Biochemist: A cysteine sits in this site, with a tryptophan and several tyrosines around it. The target is the bacterial peptide methionine sulfoxide reductase MsrA: MARERRIDFHPGVVPSNRTGSSVDSLVERIREDALARGHDLFLFGAACFWSPESEFRLIPGVIAKAVGFSGGHVAEPNYYTVCNGNTGHAEVVLVEFDPAVISYSELVDAFFAAHDASHWEKDYQYRSAIFVYDDAQSAVAERTVETRRARGHKVKTEVTDATAFWPAEDYHQQYYEKRGLAKPVGKPGLF

The binder, a 90-residue minibinder, starts as: RRRRELTEEEVLQIFGEMKHFLHFLRKLARKYFGDEVDIDDDDELAEYFIKFLSENSDKLSERDKEVFEFQRENYEEHKELLREHERRRR

Here is the predicted structure of the unmutated complex.
């Protein structure tokens, strides 16, 4: 039986903050939900989130993904406030992955393959960033940055603790897929 | 066809998408040509990259050309929506 490939992460599976939960509670809950599924999370910013969402879709072991905002101080951001305000948010992709198929380290490698981390972006919302959920993720991300720098690469990537993930509007989810611009599943690694 | 005025939120979302387009153009030009320019005005910068990438489109991959052409058309539509909105503000 042919297996249906479902690699999209619908906004409806992302935690709502309507319940009065603190920002720290939202961070814990989204990861706990993924861990309960036998999966883990990779949260990153790599310029405009449309392209990396489409590209990470192609990676074996990626279960779901969604685009949004994170790393800033303003609660309940939307595209309008991020583009026009000093919210501190990055445009991010949240990736749920199966660690039995792909490691966190392999995803960090894919992150660096997917964009040019050597430049400061003019707009802070487009910054290169890895948002880590624990010390193990931090150690992997920092070690990868150190190794790349030791090999002579310029790396502007910010590695910081994860905060709440705020989903972007549905219009932005699966942006290239909805417009027939996504590559077919099974051809990973190109931008 | 546009029977109602755009809300302020809708206008700013359109502006944000035009900002994403400019960022996309810059990345694409850098990817293929290493192009860096010092143009402060966003509209002038977008026009520069659109012209440059259009003139060199045969050097782009088929995928990148397809995305560029889609995004260029989307940018022009959004630009016209903003111009119409400005007219209606009188």
């Amino acid at each position: 039986m042919a297996r249906e490939r479902r690699i999209d992460f619908h906004p409806g599976v992302v935690p709502s903050n309507r319940t009065g939960s603190s920002v720290d509670s939202l961070v814990e809950r989204i990861r706990e939900d993924a861990l309960a599924r036998g999966h883990d999370l990779f949260l990153f910013g790599a310029a405009c989130f449309w392209s990396p969402e489409s590209e990470f879709r192609l990676i074996p072991g990626v279960i779901a993904k969604a685009v949004g905002f994170s790393g800033g101080h303003v609660a309940e951001p939307n595209y309008y406030t991020v583009c026009n305000g000093n919210t501190g948010h990055a445009e991010v992709v949240l990736v749920e992955f199966d660690p039995a198929v792909i490691s966190y380290s392999e995803l960090v490698d894919a992150f660096f393959a997917a964009h040019d981390a050597s430049h400061w972006e003019k707009d802070y919302q487009y910054r290169s960033a890895i948002f880590v959920y624990d010390d193990a993720q931090s150690a992997v991300a920092e070690r990868t940055v150190e190794t790349r720098r030791a090999r002579g690469h310029k790396v502007k990537t910010e590695v910081t603790d994860a905060t709440a993930f705020w989903p972007a509007e549905d219009y932005h989810q699966q942006y290239y897929e909805k417009r027939g611009l996504a590559k077919p599943v099974g051809k990973p690694g190109l931008f | 066809r546009r029977r109602r005025e755009l809300t302020e939120e809708e206008v700013l979302q359109i502006f944000g998408e035009m900002k994403h387009f400019l960022h996309f153009l810059r990345k694409l030009a850098r990817k293929y040509f290493g192009d860096e320019v010092d143009i402060d005005d966003d509209d002038e910068l977008a026009e520069y990259f659109i012209k440059f990438l259009s003139e060199n489109s045969d050097k782009l991959s088929e995928r990148d050309k397809e995305v560029f052409e889609f995004q260029r058309e989307n940018y022009e539509e959004h630009k016209e929506l903003l111009r119409e909105h400005e007219r209606r503000r009188r």

Structural biologist: That cysteine is the target's C48, and the binder approaches the site with its first and third helices. All structures and binding effects here are computed, not measured, and may be mistaken.

Biochemist: What does the binder swap D64V do? D64, in helix 3, has no lasting contact with the target.

Structural biologist: It is predicted to be tolerated. The valine reaches the target's F191, but with no evident benefit, so the start remains the working design.

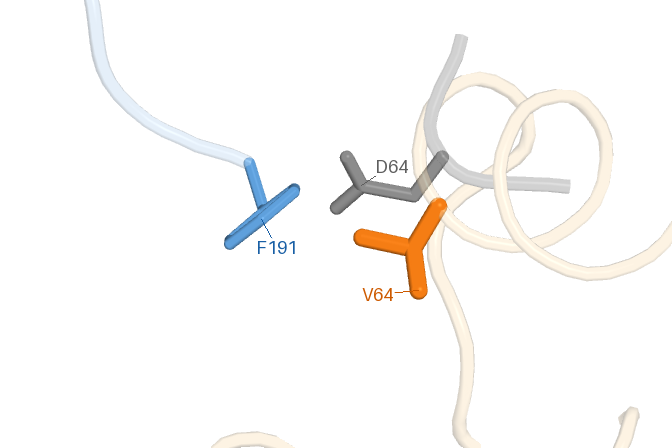
D64V beside the target's F191, with the old side chain gray, the new one orange and the target blue. Only one of the repeated predictions is pictured each time, with dashes for its possible hydrogen bonds; the text counts only contacts that most of the models share.

Biochemist: And E9Q with K27R, both in helix 1? E9 is clear of the target, and K27 only grazes its A47.

Structural biologist: The pair is expected to enhance affinity and enters the working design. Q9 still has no steady partner, while R27 rests against A47. Arginine's longer reach may help, though neither swap appears alone.

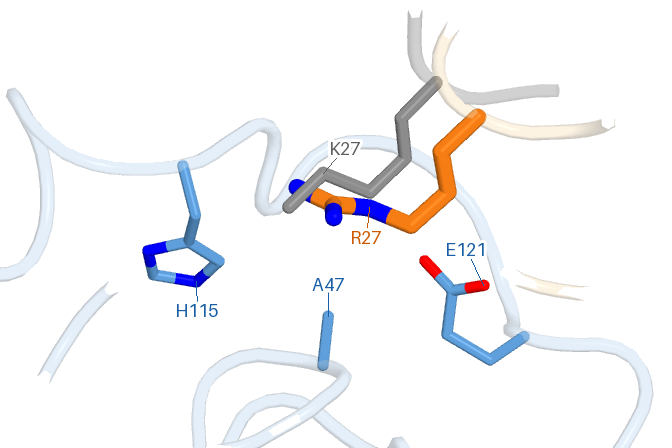
K27R with the target's A47, H115 and E121.

Biochemist: What about K19V with R30N? K19 forms a salt bridge with the target's D123 and hydrogen bonds to Q125 and the C83 backbone. R30 lies against the target's H119 and pairs with E121.

Structural biologist: This mutant is predicted to be damaging and is dropped. It has no reliable placement on the target. Both swaps remove a positive charge facing an acidic residue, a plausible cause.

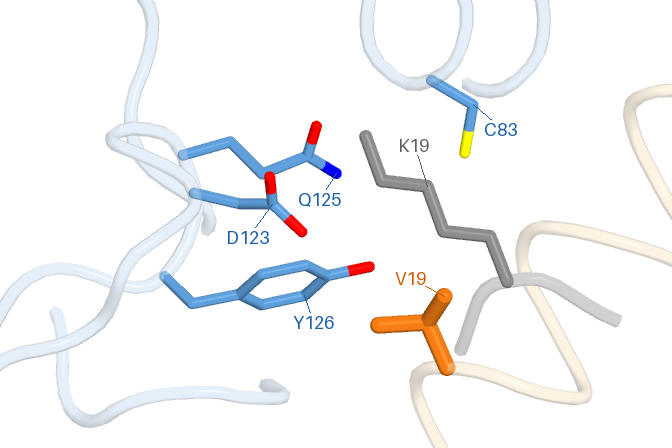
K19V with the target's C83, D123, Q125 and Y126.

Biochemist: Suppose K19L comes with G16I instead. K19 has those same partners, and G16 just brushes the target's Y79 and C83.

Structural biologist: That is expected to reduce affinity sharply, so neither stays. The binding mode becomes uncertain. Leucine cannot form the salt bridge, and isoleucine may crowd a spot where glycine lets the helix come close.

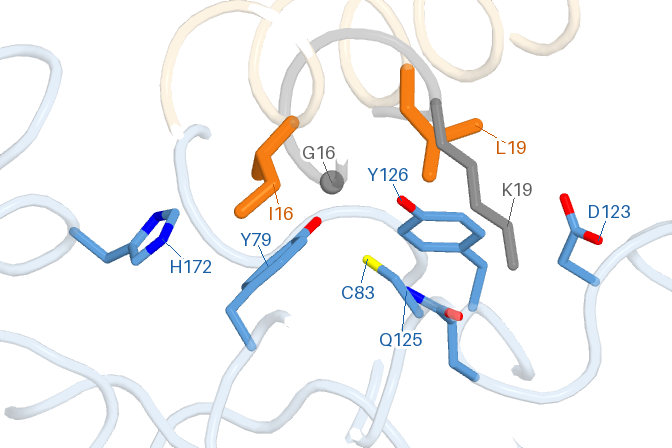
K19L and G16I with target residues including Y79, C83 and D123.

Biochemist: How does F24E fare? That phenylalanine in helix 1 makes no consistent target contact.

Structural biologist: It is expected to enhance affinity greatly, and joins the working design. E24 lies against the target's C48, W50 and Y176, hydrogen bonding to Y176. The binder shifts: its F21 meets the target's W50 and its R27 meets S51, while its E17 loses a hydrogen bond to Y171 and its K19 leaves C83. This spot probably suits a polar group that can accept a hydrogen bond.

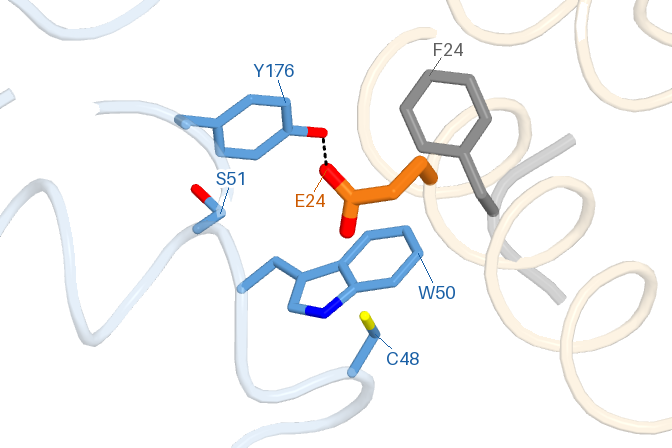
F24E with the target's C48, W50, S51 and Y176.

Biochemist: Take H23F, E24Q, E36K and F70L together. E24 has the contacts you describe, H23 leans on the target's Y126, and E36, in a loop, hydrogen bonds to its H119. F70, in helix 3, covers the target's Y175, R179 and L181.

Structural biologist: The combination is predicted to be very damaging and is set aside. F23 touches more of the target, and Q24 hydrogen bonds to S51 and Y176. However, K36 loses H119, and L70 hardly reaches the phenylalanine's partners. Those losses or the missing charge at 24 could be responsible.

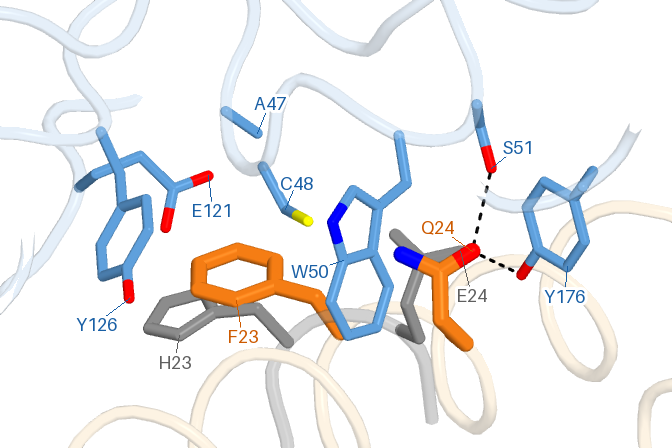
E24Q and H23F with target residues including C48, S51, Y126 and Y176.

Biochemist: What of E17Q, E24D, D42T and F70I? E24 and F70 sit as before, E17 skims the target's Y79 and Y171, and D42, in helix 2, forms a salt bridge with its K122.

Structural biologist: A large drop in affinity is expected, and the working design stands. Q17 settles against both tyrosines. D24 keeps only the Y176 hydrogen bond, T42 loses the salt bridge, and I70 contacts Y176 and R179 but gives up Y175 and L181. The lost charge pair or aromatic ring may matter, but the effects are entangled.

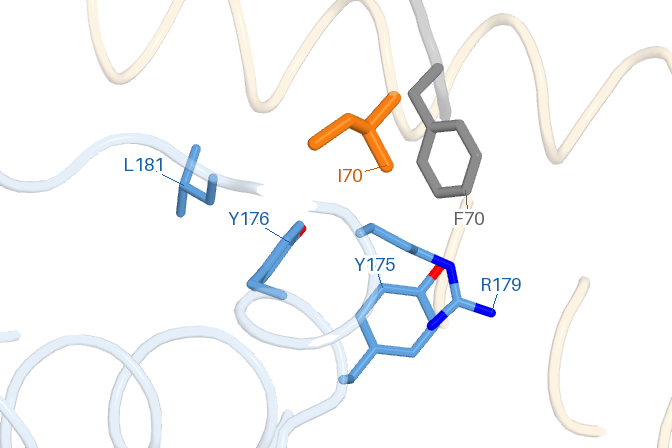
F70I with the target's Y175, Y176, R179 and L181.

Biochemist: Consider L12V, H23S, R63Y and V67M. In helix 1, L12 touches the target's Y80 and N84, and H23 its Y126. In helix 3, R63 meets the target's L181 and the A182 backbone, and V67 its Y176.

Structural biologist: Together they are predicted to be advantageous, and all are carried forward. V12 keeps Y80, and S23 adds a hydrogen bond to the C48 backbone. Y63 lies along L181 and K183, bonding to the L181 backbone, while M67 spans Y176 and L181. The binder's E24 also trades its W50 contact for a hydrogen bond to the target's S51. Better coverage of L181 and a small polar residue near C48 could both contribute.

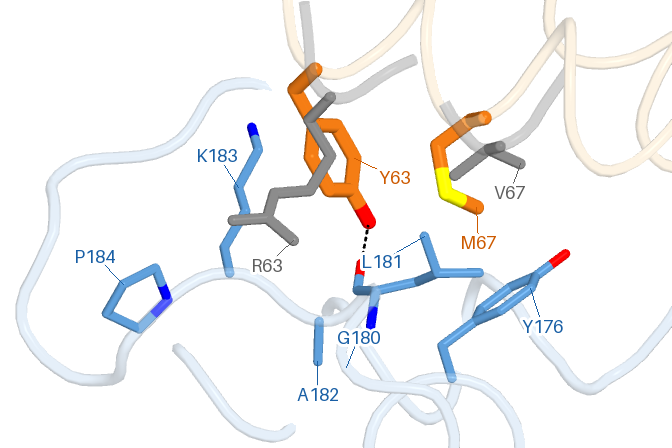
R63Y and V67M with target residues including Y176, L181 and K183.

Biochemist: And Q13E? Q13, in helix 1, contacts the target's Y79 and hydrogen bonds to its Y171.

Structural biologist: Affinity is expected to stay about the same, so Q13 remains. The glutamate lies against Y79 and Y80, losing the Y171 bond and approaching the target's like-charged E169. That bond appears dispensable.

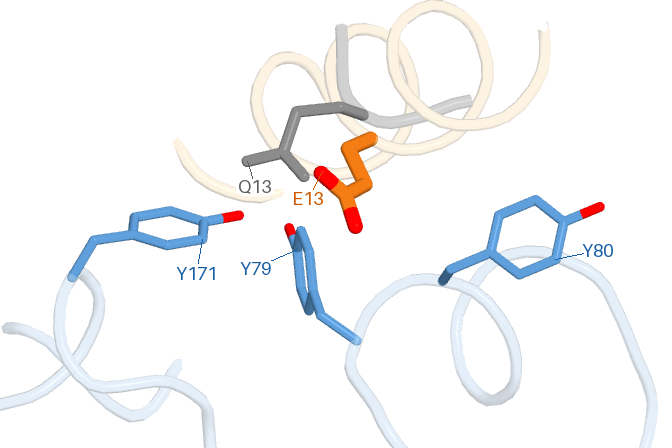
Q13E with the target's Y79, Y80 and Y171.

Biochemist: What happens with N74E, at a helix 3 position with no regular target partner?

Structural biologist: The swap is predicted to be tolerated but is not kept. The glutamate finds no partner either, which probably explains the indifference.

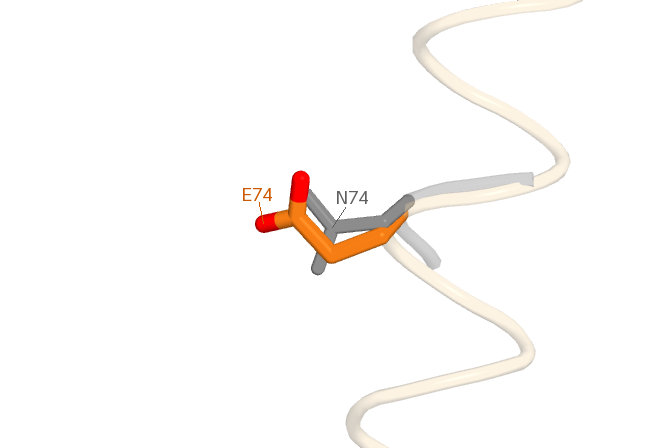
N74E, with no target residue near enough to draw.

Biochemist: E66R reverses a charge in the same helix, where E66 rests on the target's L181.

Structural biologist: No real change in affinity is expected, and E66 stays. Arginine loses that contact, so it likely contributes little.

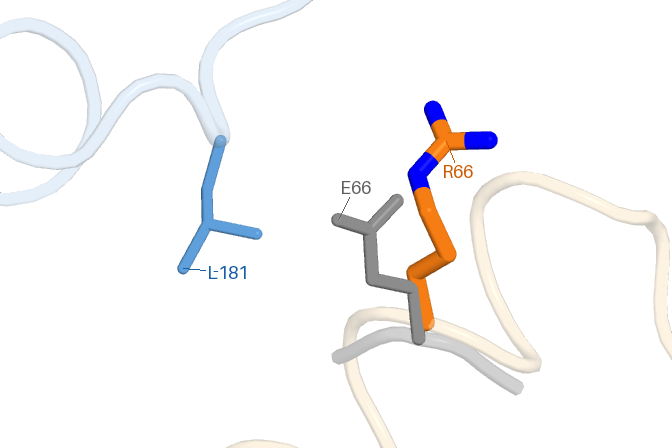
E66R with the target's L181.

Biochemist: What about E24D by itself? E24 now touches the target's C48 and hydrogen bonds to S51 and Y176.

Structural biologist: Alone, it is predicted to be tolerated, though the working design retains glutamate. Aspartate preserves both hydrogen bonds, while the binder's S23 loses its bond to the target's C48. Either acid seems to serve. That hints that other swaps hurt the earlier mutant containing E24D, although its background differed.

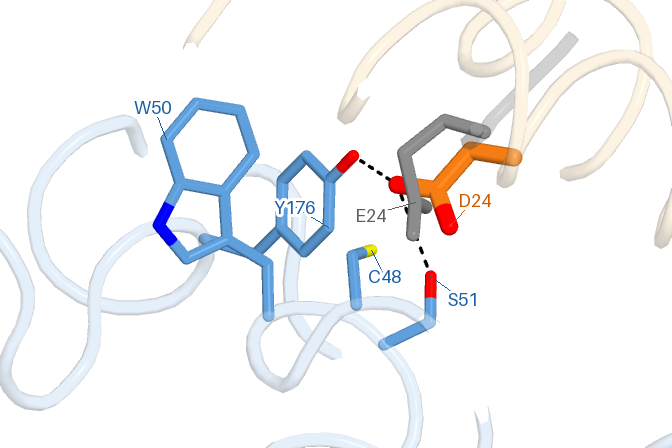
E24D with the target's C48, W50, S51 and Y176.

Biochemist: And E24P with K31Y, I39V and E66D? E24 and E66 have the partners just named. K31, in helix 1, and I39, in a loop, lightly touch the target's F191 and K122 respectively.

Structural biologist: This mutant is expected to reduce affinity severely and is discarded. No dependable complex emerges. Proline is my main suspect, since it removes the carboxylate and tends to disrupt helices, but it is not isolated here.

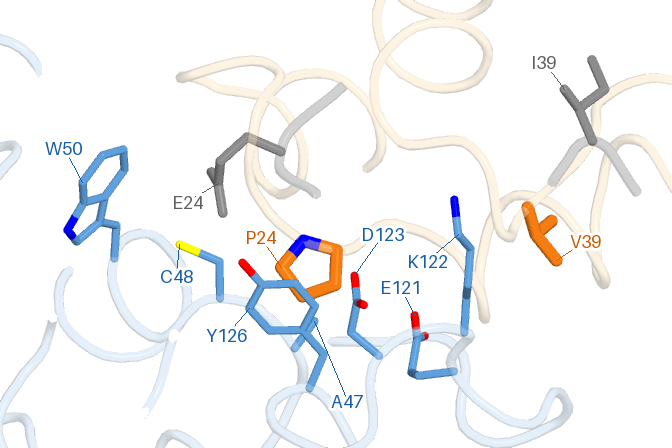
E24P and I39V laid onto the earlier design's pose, with target residues including C48, W50 and K122.

Biochemist: What does H20D do? H20, in helix 1, sits among the target's C48, F49, W50, Y79, E91 and Y126, hydrogen bonding to E91 and, through its backbone, to Y126.

Structural biologist: It is predicted to be advantageous and becomes part of the working design. D20 stays against C48, W50 and Y79, and its side chain hydrogen bonds to Y79 and Y126. Tyrosine hydroxyls are good donors for a carboxylate, which may outweigh the like charge of nearby E91. The contacts don't settle that balance.

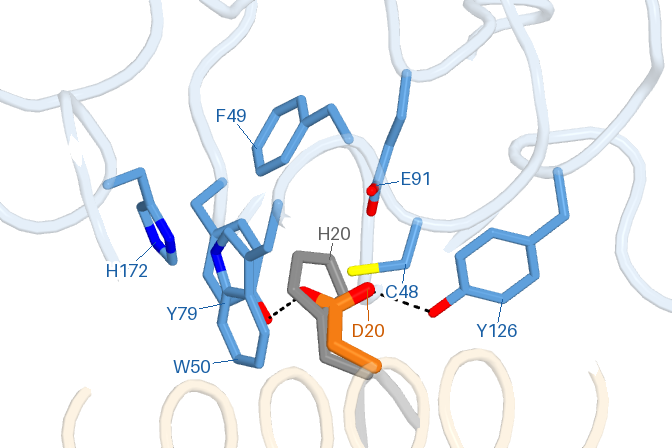
H20D with target residues including C48, W50, Y79, E91 and Y126.

Biochemist: Then E17L, K19F, E24W and R27D? E17 hydrogen bonds to the target's Y171, K19 pairs with its D123, and E24 bonds to its S51 and Y176. R27 bonds to the target's backbone at A46 and C48.

Structural biologist: The set is predicted to be highly damaging and is not adopted. The binder has no convincing position on the target. Bulky nonpolar groups and a reversed charge replace much of the polar network, which probably explains it, though no single swap can be blamed.

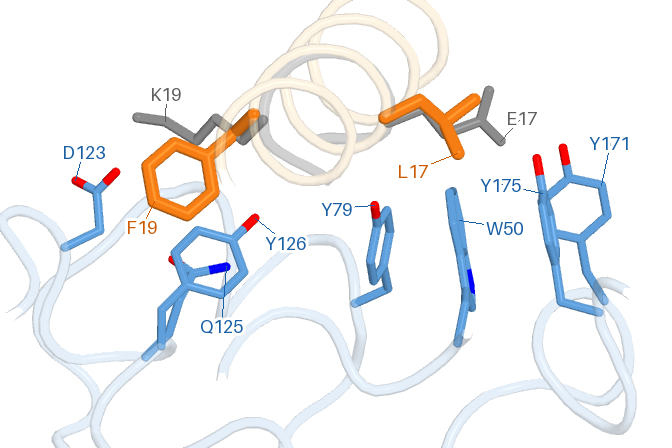
E17L and K19F laid onto the earlier design's pose, with target residues including Y79, D123 and Y171.

Biochemist: Which design comes out best overall?

Structural biologist: The one carrying E9Q, L12V, H20D, H23S, F24E, K27R, R63Y and V67M. Its interface is modelled with confidence, and it is expected to enhance affinity greatly over the start: RRRRELTEQEVVQIFGEMKDFLSELRRLARKYFGDEVDIDDDDELAEYFIKFLSENSDKLSEYDKEMFEFQRENYEEHKELLREHERRRR

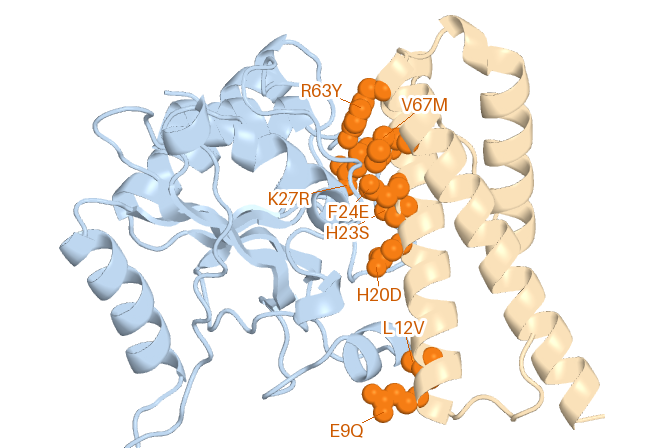
The whole final complex, with the target pale blue, the binder pale orange and side chains that differ from the start as orange spheres.

Biochemist: So what does this target want from a binder?

Structural biologist: The predictions favor a polar face on helix 1, with acids at binder positions 20 and 24. Aspartate at 20 engages the target's Y79 and Y126, and glutamate or aspartate at 24 engages its S51 and Y176. These have the clearest support, coming from single swaps.

With less certainty, they favor the binder's S23 and R27 against the target backbone around C48, and its K19, R30 and D42 opposite the target's D123, E121 and K122. On helix 3, they favor large aromatic or hydrophobic side chains, Y63, M67 and F70, over the target's Y176 and L181. Binder positions 13, 64, 66 and 74 look permissive.

They disfavor phenylalanine at 24 and, judging only from combined swaps, proline or tryptophan there, bulk at 16, nonpolar residues at 19, an acid at 27 and smaller side chains at 70.